Substitutions in an antibody Fv directed at a thioredoxin family protein

A protein surface rich in charged side chains poses an awkward chemical problem. Those groups are already well solvated, so a binder must repay the water it displaces with well-placed polar partners while also covering whatever nonpolar surface is available. The site examined here, on a thioredoxin family protein from a Gammaproteobacteria bacterium, was of this kind: a helix and the loop after it presented a row of acidic residues, near an arginine, a histidine and some exposed hydrophobic side chains. All structures described below were modelled, and every gain, loss or lack of change was estimated by computation rather than measured.

Target sequence: MEVKILGSGCPSCRALNIRVHDALERLESDATVEFVDDYAVMAQYRIMSIPALVIDDQLIFNGMVPQTESLMQLFASFEESRA

Starting Fv: VH: EVQLQESGPSLVKPSQTLSLTCSVTGDSKTDRRISWIRKFPGNKLEYMGYISRSGSTDYHPSLKSRISITRDTSKNQYYLQLNSVTTEDTATYYCASYPGSVWGAGTTVTVSS VL: DIVLTQSPATLSVTPGDSVSLSCRASQSIKLELHWYQQKSHESPRLLIKYADARASGIPSRFSGSGSGTDFTLSINSVETEDFGMYFCQQVHTKPYTFGGGTKLEIK

In silico complex, binder last:
């Protein structure tokens, strides 16, 4: 599972970065996480607001910062569907 | 509370293999992500490598030819092997939970004749 | 490898002073920087994760800031238990690397 966070240094983007890492740590997940601030990459996903979450090249959401527990459920669901 | 403890010899001769054990207690999980880090004399820290939950390993490129990180999930133990040591491998060796939230106490290894 | 340069190498202060420790990366590491404290005869202790988030149990006098290549650890009103070594670590690009450390010592 390859996780990308599309964002900048803004407070919401920092919060999503922390919560994504915390969620994956609590799951003991081997997922990779990349923080992406390249507008060309953001344009590929046609996002209009940051932060955004991408899993395995799929845009999951944008303009949101879910709670850590919600992110845990989301990541667990993705890993389950790939098995 | 998760606790990590390093163990192994404090003295190793040049050209020998350094073998260390990281024992994990206070947790029922036996497939944790564990990193090995060493601190040289002079306060320089080096990230040596880690073992993932799946058992995959990732090593510092400068150590890749002589390092091995393994585990025994039945004992909740993680192992570091460093082959062909020299005096430059003298350091305090730590194991830590990935991404660095819990560290062992460290064990000092001297490589000397 | 990404080089982290910490400055100053040594910082001598009196308890109650406020200080800032610098960590500069040789290339952008985005937000992916941790700060550790290591006192004499102790293992490293995680203070700040991902540039500005305090780890669990860390006093509010510790704070982090920065992004990209320039990062700062601030200690507001240094206490006697704060003296020791401080290290930054980047977790953006493998191999993960540490800075050379800043020694915080009593004046």

Residues were numbered sequentially along each chain, not by an antibody numbering scheme. In the starting model, VH faced target E25 at the end of the helix and the loop from E28 to D30. VL lay along the helix from target R14 to D22 and reached F35 on a neighbouring strand and D37 just beyond it. Each round was built on and compared with the baseline, meaning the best design up to that point.

Round 1 combined VH R33K with VL Y50S, and predicted binding was far weaker. VH R33, in CDR-H1, had hydrogen-bonded to the backbone of target S29, while VL Y50, in CDR-L2, had rested against target I18 and H21 and hydrogen-bonded to the histidine. The variant could not be placed reliably on the target, so its contacts could not be described. Lysine offers fewer hydrogen-bonding options than arginine, and serine is much smaller than tyrosine, so either could have contributed. Neither substitution was kept.

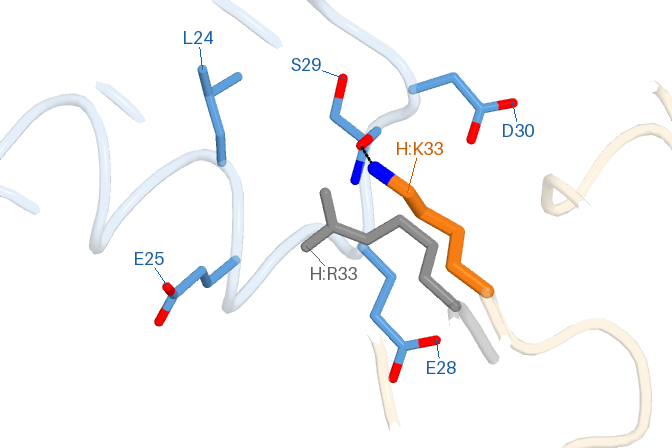
VH R33K beside target L24, E25, E28, S29 and D30, with the old side chain in gray, the new one in orange and target residues in blue. In every panel, a dashed line is a polar contact in that particular model; only those that persist from model to model count as bonds in the text.

In round 2, VL D52E left predicted affinity essentially unchanged. The CDR-L2 aspartate had formed a salt bridge with target R14, and the longer glutamate preserved it while also lying against R14 and I18. Nearby, VL S67 gained a hydrogen bond to target R14 and VL Y50 gained one to target E25, but the tyrosine no longer leaned on I18. The rearrangement apparently brought no net benefit, and aspartate was retained.

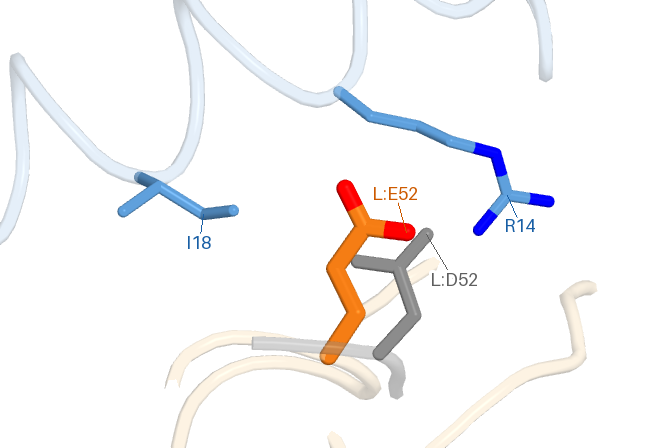
VL D52E shown with target R14 and I18.

VL I29V, tested in round 3, was predicted to stabilize the complex. Neither isoleucine nor valine at this CDR-L1 position made a persistent contact with the target, and the only change noted was that the adjacent VL K30 lost its hydrogen bond to the backbone of target F35. The contacts therefore did not explain the gain. Removing a methyl group may have altered how the loop settled, but that remained conjecture. The valine entered the baseline.

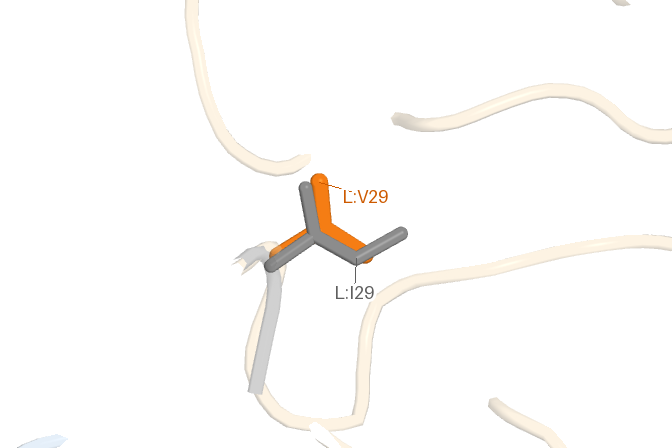
VL I29V, with no target residue close enough to be drawn.

Round 4 introduced VH S52L, and predicted affinity rose. The CDR-H2 serine had only grazed target D30, whereas leucine packed against it. In CDR-H1, VH K29 also gained a salt bridge with target E28. An aspartate is not an obvious partner for leucine, but even a charged residue has carbon and backbone surface to cover, and the larger side chain plausibly filled space beside this loop. VH L52 was carried forward.

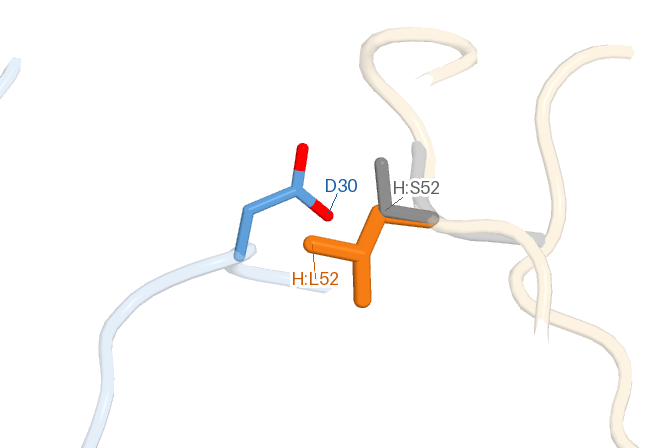
VH S52L shown with target D30.

With VH S54N in round 5, predicted binding stayed about the same. This CDR-H2 serine had hydrogen-bonded to target D30 through both its backbone and its side chain. Asparagine kept only the backbone interaction, which suggested that the bond from the hydroxyl added little, perhaps because water could serve the carboxylate equally well. The baseline kept serine.

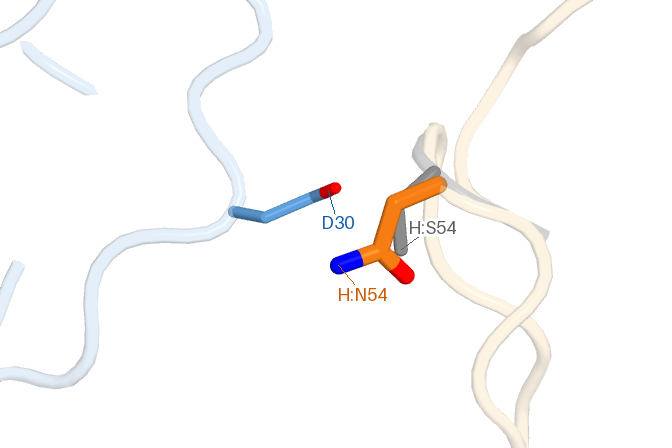
VH S54N shown with target D30.

Round 6 tested VL K30W, which was expected to reduce affinity sharply. The CDR-L1 lysine had lain against target F35 and D37 and formed a salt bridge with the aspartate. Tryptophan still touched both residues and extended to target G7, S8 and G9, but it could not supply the charge pair. The broader footprint did not compensate, possibly because a bulky neutral ring now sat beside a carboxylate that had lost its partner. The substitution was discarded.

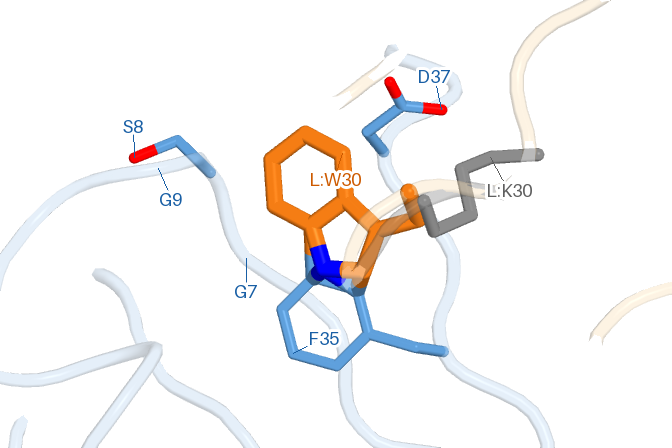
VL K30W shown with target G7, S8, G9, F35 and D37.

The pair VL L31F and VL Y50S, in round 7, underperformed the baseline in silico by a wide margin. Phenylalanine at CDR-L1 position 31 contacted target R14 and F35, as leucine had. Serine at VL position 50, however, only brushed target N17, I18 and H21, giving up the tyrosine's packing and its hydrogen bond to H21. VL E32 also lost its hydrogen bonds to target N17 and H21, and VH S54 lost its side-chain bond to target D30, although VL K30 regained the F35 backbone. Y50S had now appeared in two poorly performing pairs, making lost coverage of the helix a reasonable suspect, but a contribution from the bulkier phenylalanine could not be excluded. Both were dropped.

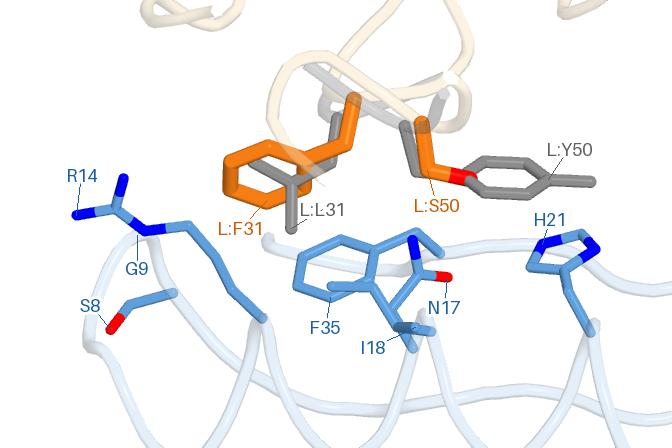
VL L31F and VL Y50S shown with target residues including R14, N17, I18, H21 and F35.

Round 8 paired VH P99S with VL E32S, and predicted binding was stronger. The CDR-H3 proline had simply rested against target E25; serine maintained that contact and added a hydrogen bond, which proline cannot donate. In CDR-L1, replacing glutamate removed the hydrogen bonds to target N17 and H21 and left no lasting contact. Elsewhere, VH R33 gained a salt bridge and a backbone hydrogen bond with target E28, VH K29 lost its salt bridge to that residue, and VL K30 recovered its bond to the backbone of target F35. A new donor for E25 and the removal of a negative charge near an acidic target were both plausible benefits, but they could not be separated. Both serines joined the baseline.

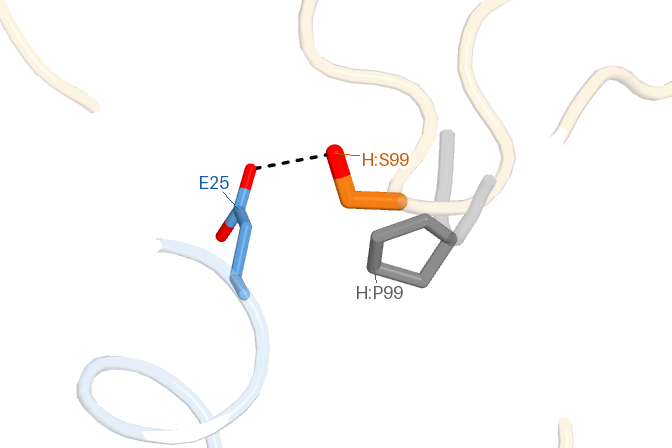
VH P99S shown with target E25.

In round 9, VH R53K had no appreciable effect on predicted affinity. The CDR-H2 arginine had packed against target E28 and hydrogen-bonded to D30 through its own backbone. Lysine kept the backbone bond, but neither it nor VH K29 now packed against E28. The guanidinium group thus seemed dispensable, at least when another long, positive side chain replaced it. Arginine stayed in place.

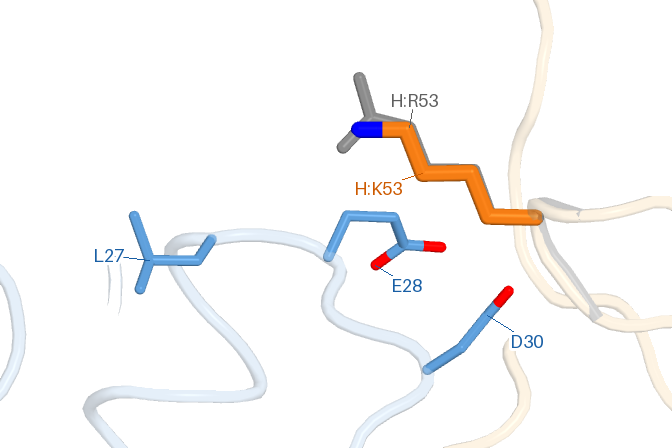
VH R53K shown with target L27, E28 and D30.

VL Y50Q, in round 10, performed on a par with the baseline in silico. Glutamine covered target I18 and H21 as tyrosine had, and it hydrogen-bonded to N17 in place of H21. An aromatic ring was therefore not required in the model. Taken with the serine variants, the result suggested that what mattered was a side chain long enough to reach across the helix. The tyrosine was retained.

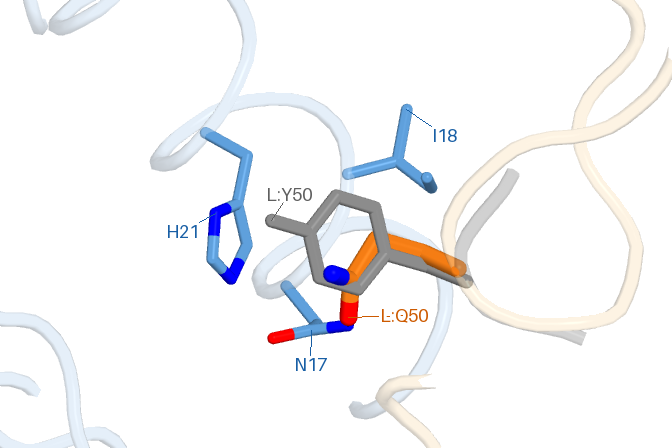
VL Y50Q shown with target N17, I18 and H21.

Round 11 made the substitution VL L31N, and predicted affinity fell. Leucine had nestled against target R14, N17 and F35, whereas asparagine made only glancing contact with them. Packing of VL K30 on target D37 and of VH K29 on target E28 was lost as well. A phenyl ring and the aliphatic stem of an arginine offer a largely nonpolar surface, which a polar amide probably fitted less well. Leucine remained in the baseline.

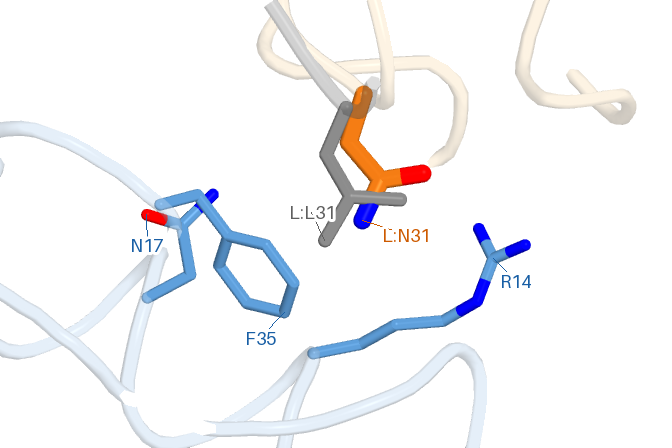
VL L31N shown with target R14, N17 and F35.

For round 12, VH S56D and VL D52S together were predicted to be neutral. Position 56 of CDR-H2 had no sustained target contact as either serine or aspartate. At VL position 52, serine gave up the salt bridge to target R14 and scarcely reached that residue. Together with the glutamate variant, this suggested that the charge pair contributed little, although compensation between the two substitutions was not ruled out. Neither was adopted.

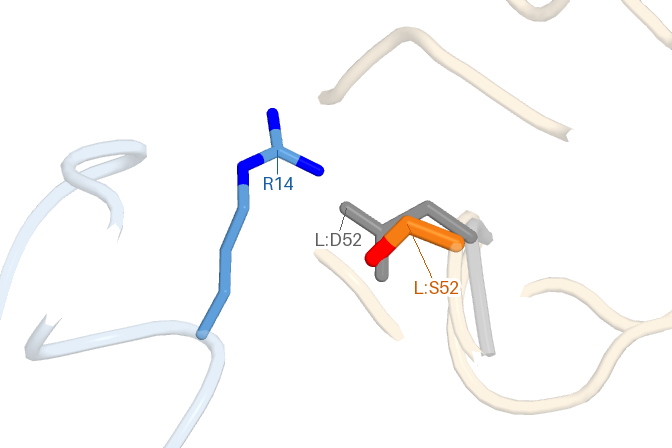
VL D52S shown with target R14.

Round 13 examined VH K29N, and predicted binding was neither stronger nor weaker. In the baseline, this CDR-H1 lysine hydrogen-bonded to the backbone of target R26 and L27, at the end of the helix, and lay against E28. Asparagine maintained none of these interactions. The lysine's contacts may have been worth little more than the cost of ordering and desolvating a flexible side chain. The baseline was unchanged.

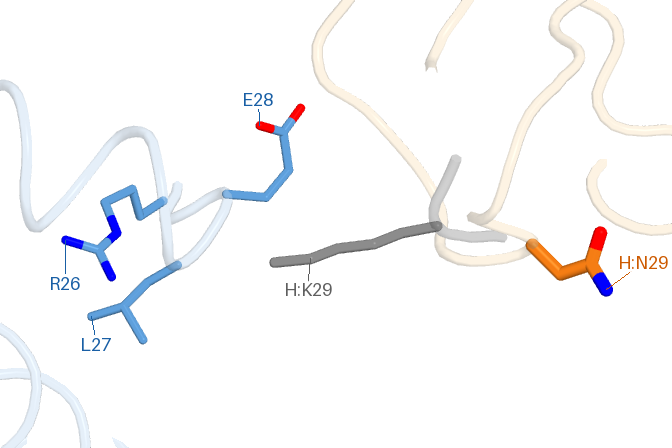
VH K29N shown with target R26, L27 and E28.

In round 14, VH R33Y with VL K49R was predicted to destabilize the complex severely. VH R33 had been closely engaged with the target loop, packing on E28 and S29, forming a salt bridge and a backbone hydrogen bond with E28, and donating to the backbone of S29. Tyrosine held no steady contact. In CDR-H3, VH S99 lost its packing on target E25 and VH S101 lost its hydrogen bond to it, while VH R53 gained a bond to the backbone of target L27. At VL framework position 49, arginine preserved the lysine's salt bridge with target D22. Loss of VH R33 was therefore the likelier cause, consistent with round 1, though it was never tested alone. The pair was rejected.

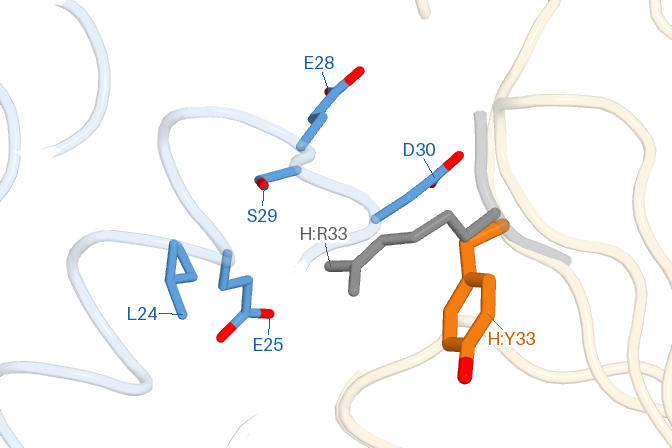
VH R33Y shown with target L24, E25, E28, S29 and D30.

Round 15 combined VH R53Q and VL K30A, which together were expected to reduce affinity. Glutamine, like lysine earlier at this VH position, kept the backbone bond to target D30 and lost the packing on E28. Alanine in VL still touched target F35 but lost the hydrogen bond to its backbone and all contact with D37, including the salt bridge. The earlier single substitutions pointed more towards VL K30, but glutamine also removed a positive charge near the acidic loop and may have shared the cost. Neither was carried forward.

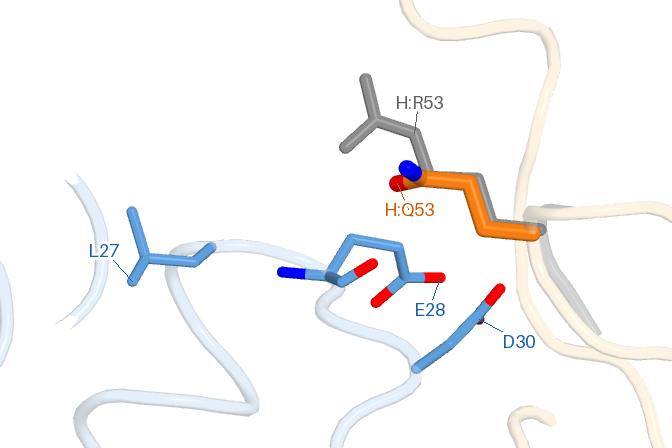
VH R53Q shown with target L27, E28 and D30.

VH R32Y, in round 16, made little difference to predicted affinity. This CDR-H1 arginine had formed a salt bridge with target E28 in the starting model, but in the baseline it only skimmed that residue, and tyrosine did the same. VH K29 again lost its packing on E28 without evident penalty. The position appeared to have become peripheral, and arginine was kept.

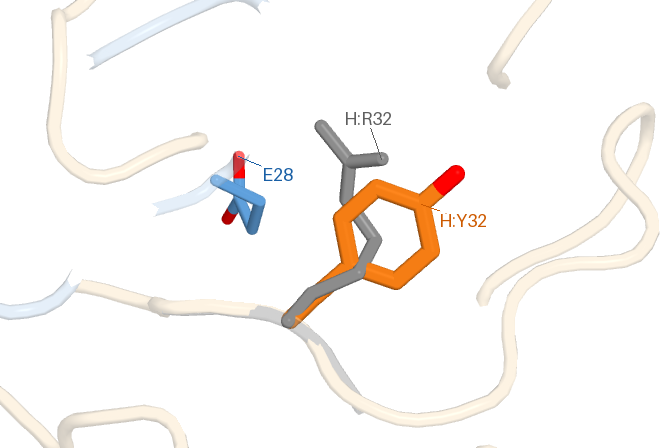
VH R32Y shown with target E28.

Round 17 introduced VL K30R and VL L31I, and predicted binding was much weaker. Arginine retained the salt bridge to target D37 and the packing on F35, but lost the lysine's hydrogen bond to the F35 backbone and its packing on D37. Isoleucine contacted target R14, N17 and F35, just as leucine had, and VH R32 gained contact with target E28. These modest differences did not explain so large a fall, especially as the same backbone bond had been lost in round 3 alongside a gain. A broader cationic group or a beta-branched neighbour may have fitted CDR-L1 poorly. Both substitutions were discarded.

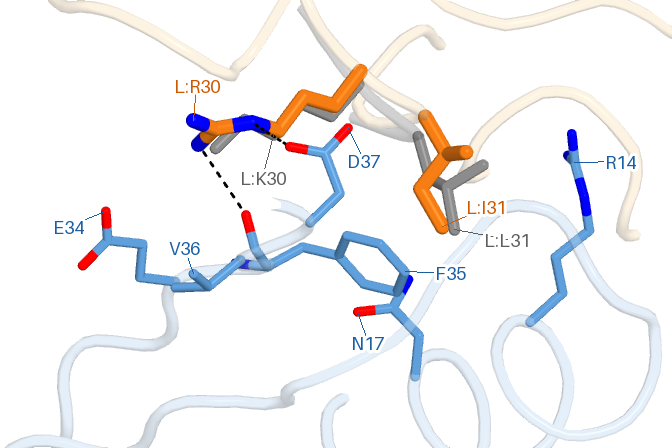
VL K30R and VL L31I shown with target residues including R14, N17, F35 and D37.

In round 18, VH D31N left predicted affinity at about the baseline level. Both aspartate and asparagine at this CDR-H1 position made only marginal contact with target E28, although the adjacent VH R32 came to pack against it. Removing a negative charge near the acidic loop brought no clear benefit, presumably because the side chain lay too far from it. The substitution was not retained.

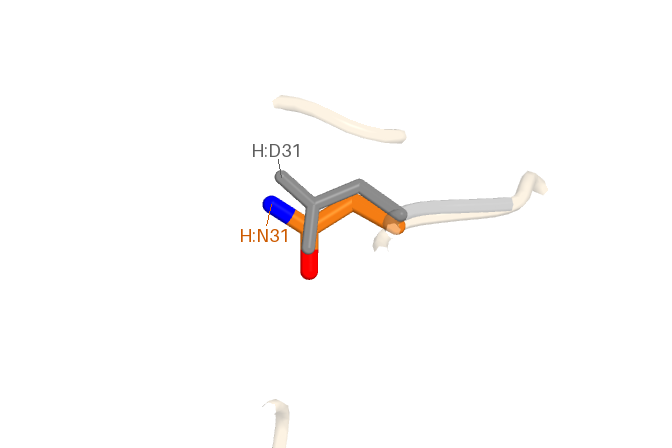
VH D31N, with no target residue close enough to be drawn.

The best design overall was the baseline established in round 8, carrying VH S52L, VH P99S, VL I29V and VL E32S. Its predicted binding was far stronger than that of the starting Fv, and its interface was modelled with confidence.

Final Fv: VH: EVQLQESGPSLVKPSQTLSLTCSVTGDSKTDRRISWIRKFPGNKLEYMGYILRSGSTDYHPSLKSRISITRDTSKNQYYLQLNSVTTEDTATYYCASYSGSVWGAGTTVTVSS VL: DIVLTQSPATLSVTPGDSVSLSCRASQSVKLSLHWYQQKSHESPRLLIKYADARASGIPSRFSGSGSGTDFTLSINSVETEDFGMYFCQQVHTKPYTFGGGTKLEIK

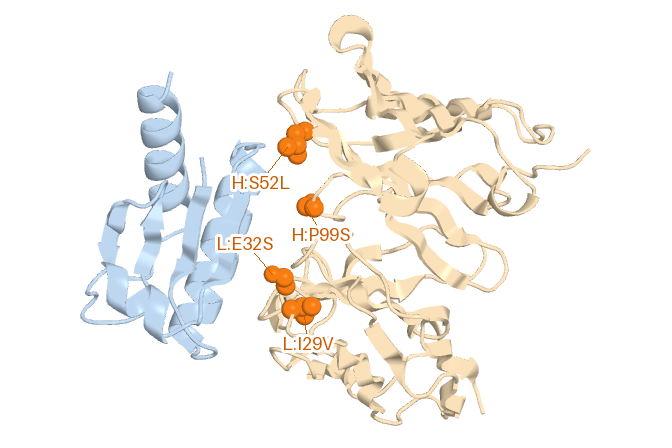
The whole final complex, with the target in pale blue, the binder in pale orange and the side chains that differ from the start as orange spheres.

The predictions favored a binder that held both ends of this site. On the VL side, they favored lysine at position 30, pairing with target D37, and leucine at position 31, covering target R14, N17 and F35. Every variant that altered either position did worse in silico, even when charge or hydrophobicity was conserved, although only K30W and L31N were tested singly. VL position 50 appeared to need enough length to cover target I18 and H21, with tyrosine and glutamine serving equally. Valine was preferred at VL position 29 for reasons the contacts did not reveal, and target D22 had a positive partner at VL position 49 whose necessity was not tested.

On the VH side, the predictions favored arginine at position 33 against target E28 and S29, on the evidence of paired substitutions, and leucine at position 52 against target D30. They also favored serine at VH position 99, donating to target E25 alongside VH S101, in combination with serine at VL position 32. The replacements tried at VH positions 29, 31, 32, 54 and 56 and VL position 52 were tolerated, as was lysine at VH position 53, so a visible salt bridge or hydrogen bond was not in itself a sign of importance. The changes to avoid, as far as the predictions indicated, were replacing VH R33, shrinking VL Y50 to serine, and altering the charge, polarity or shape of VL K30 and L31.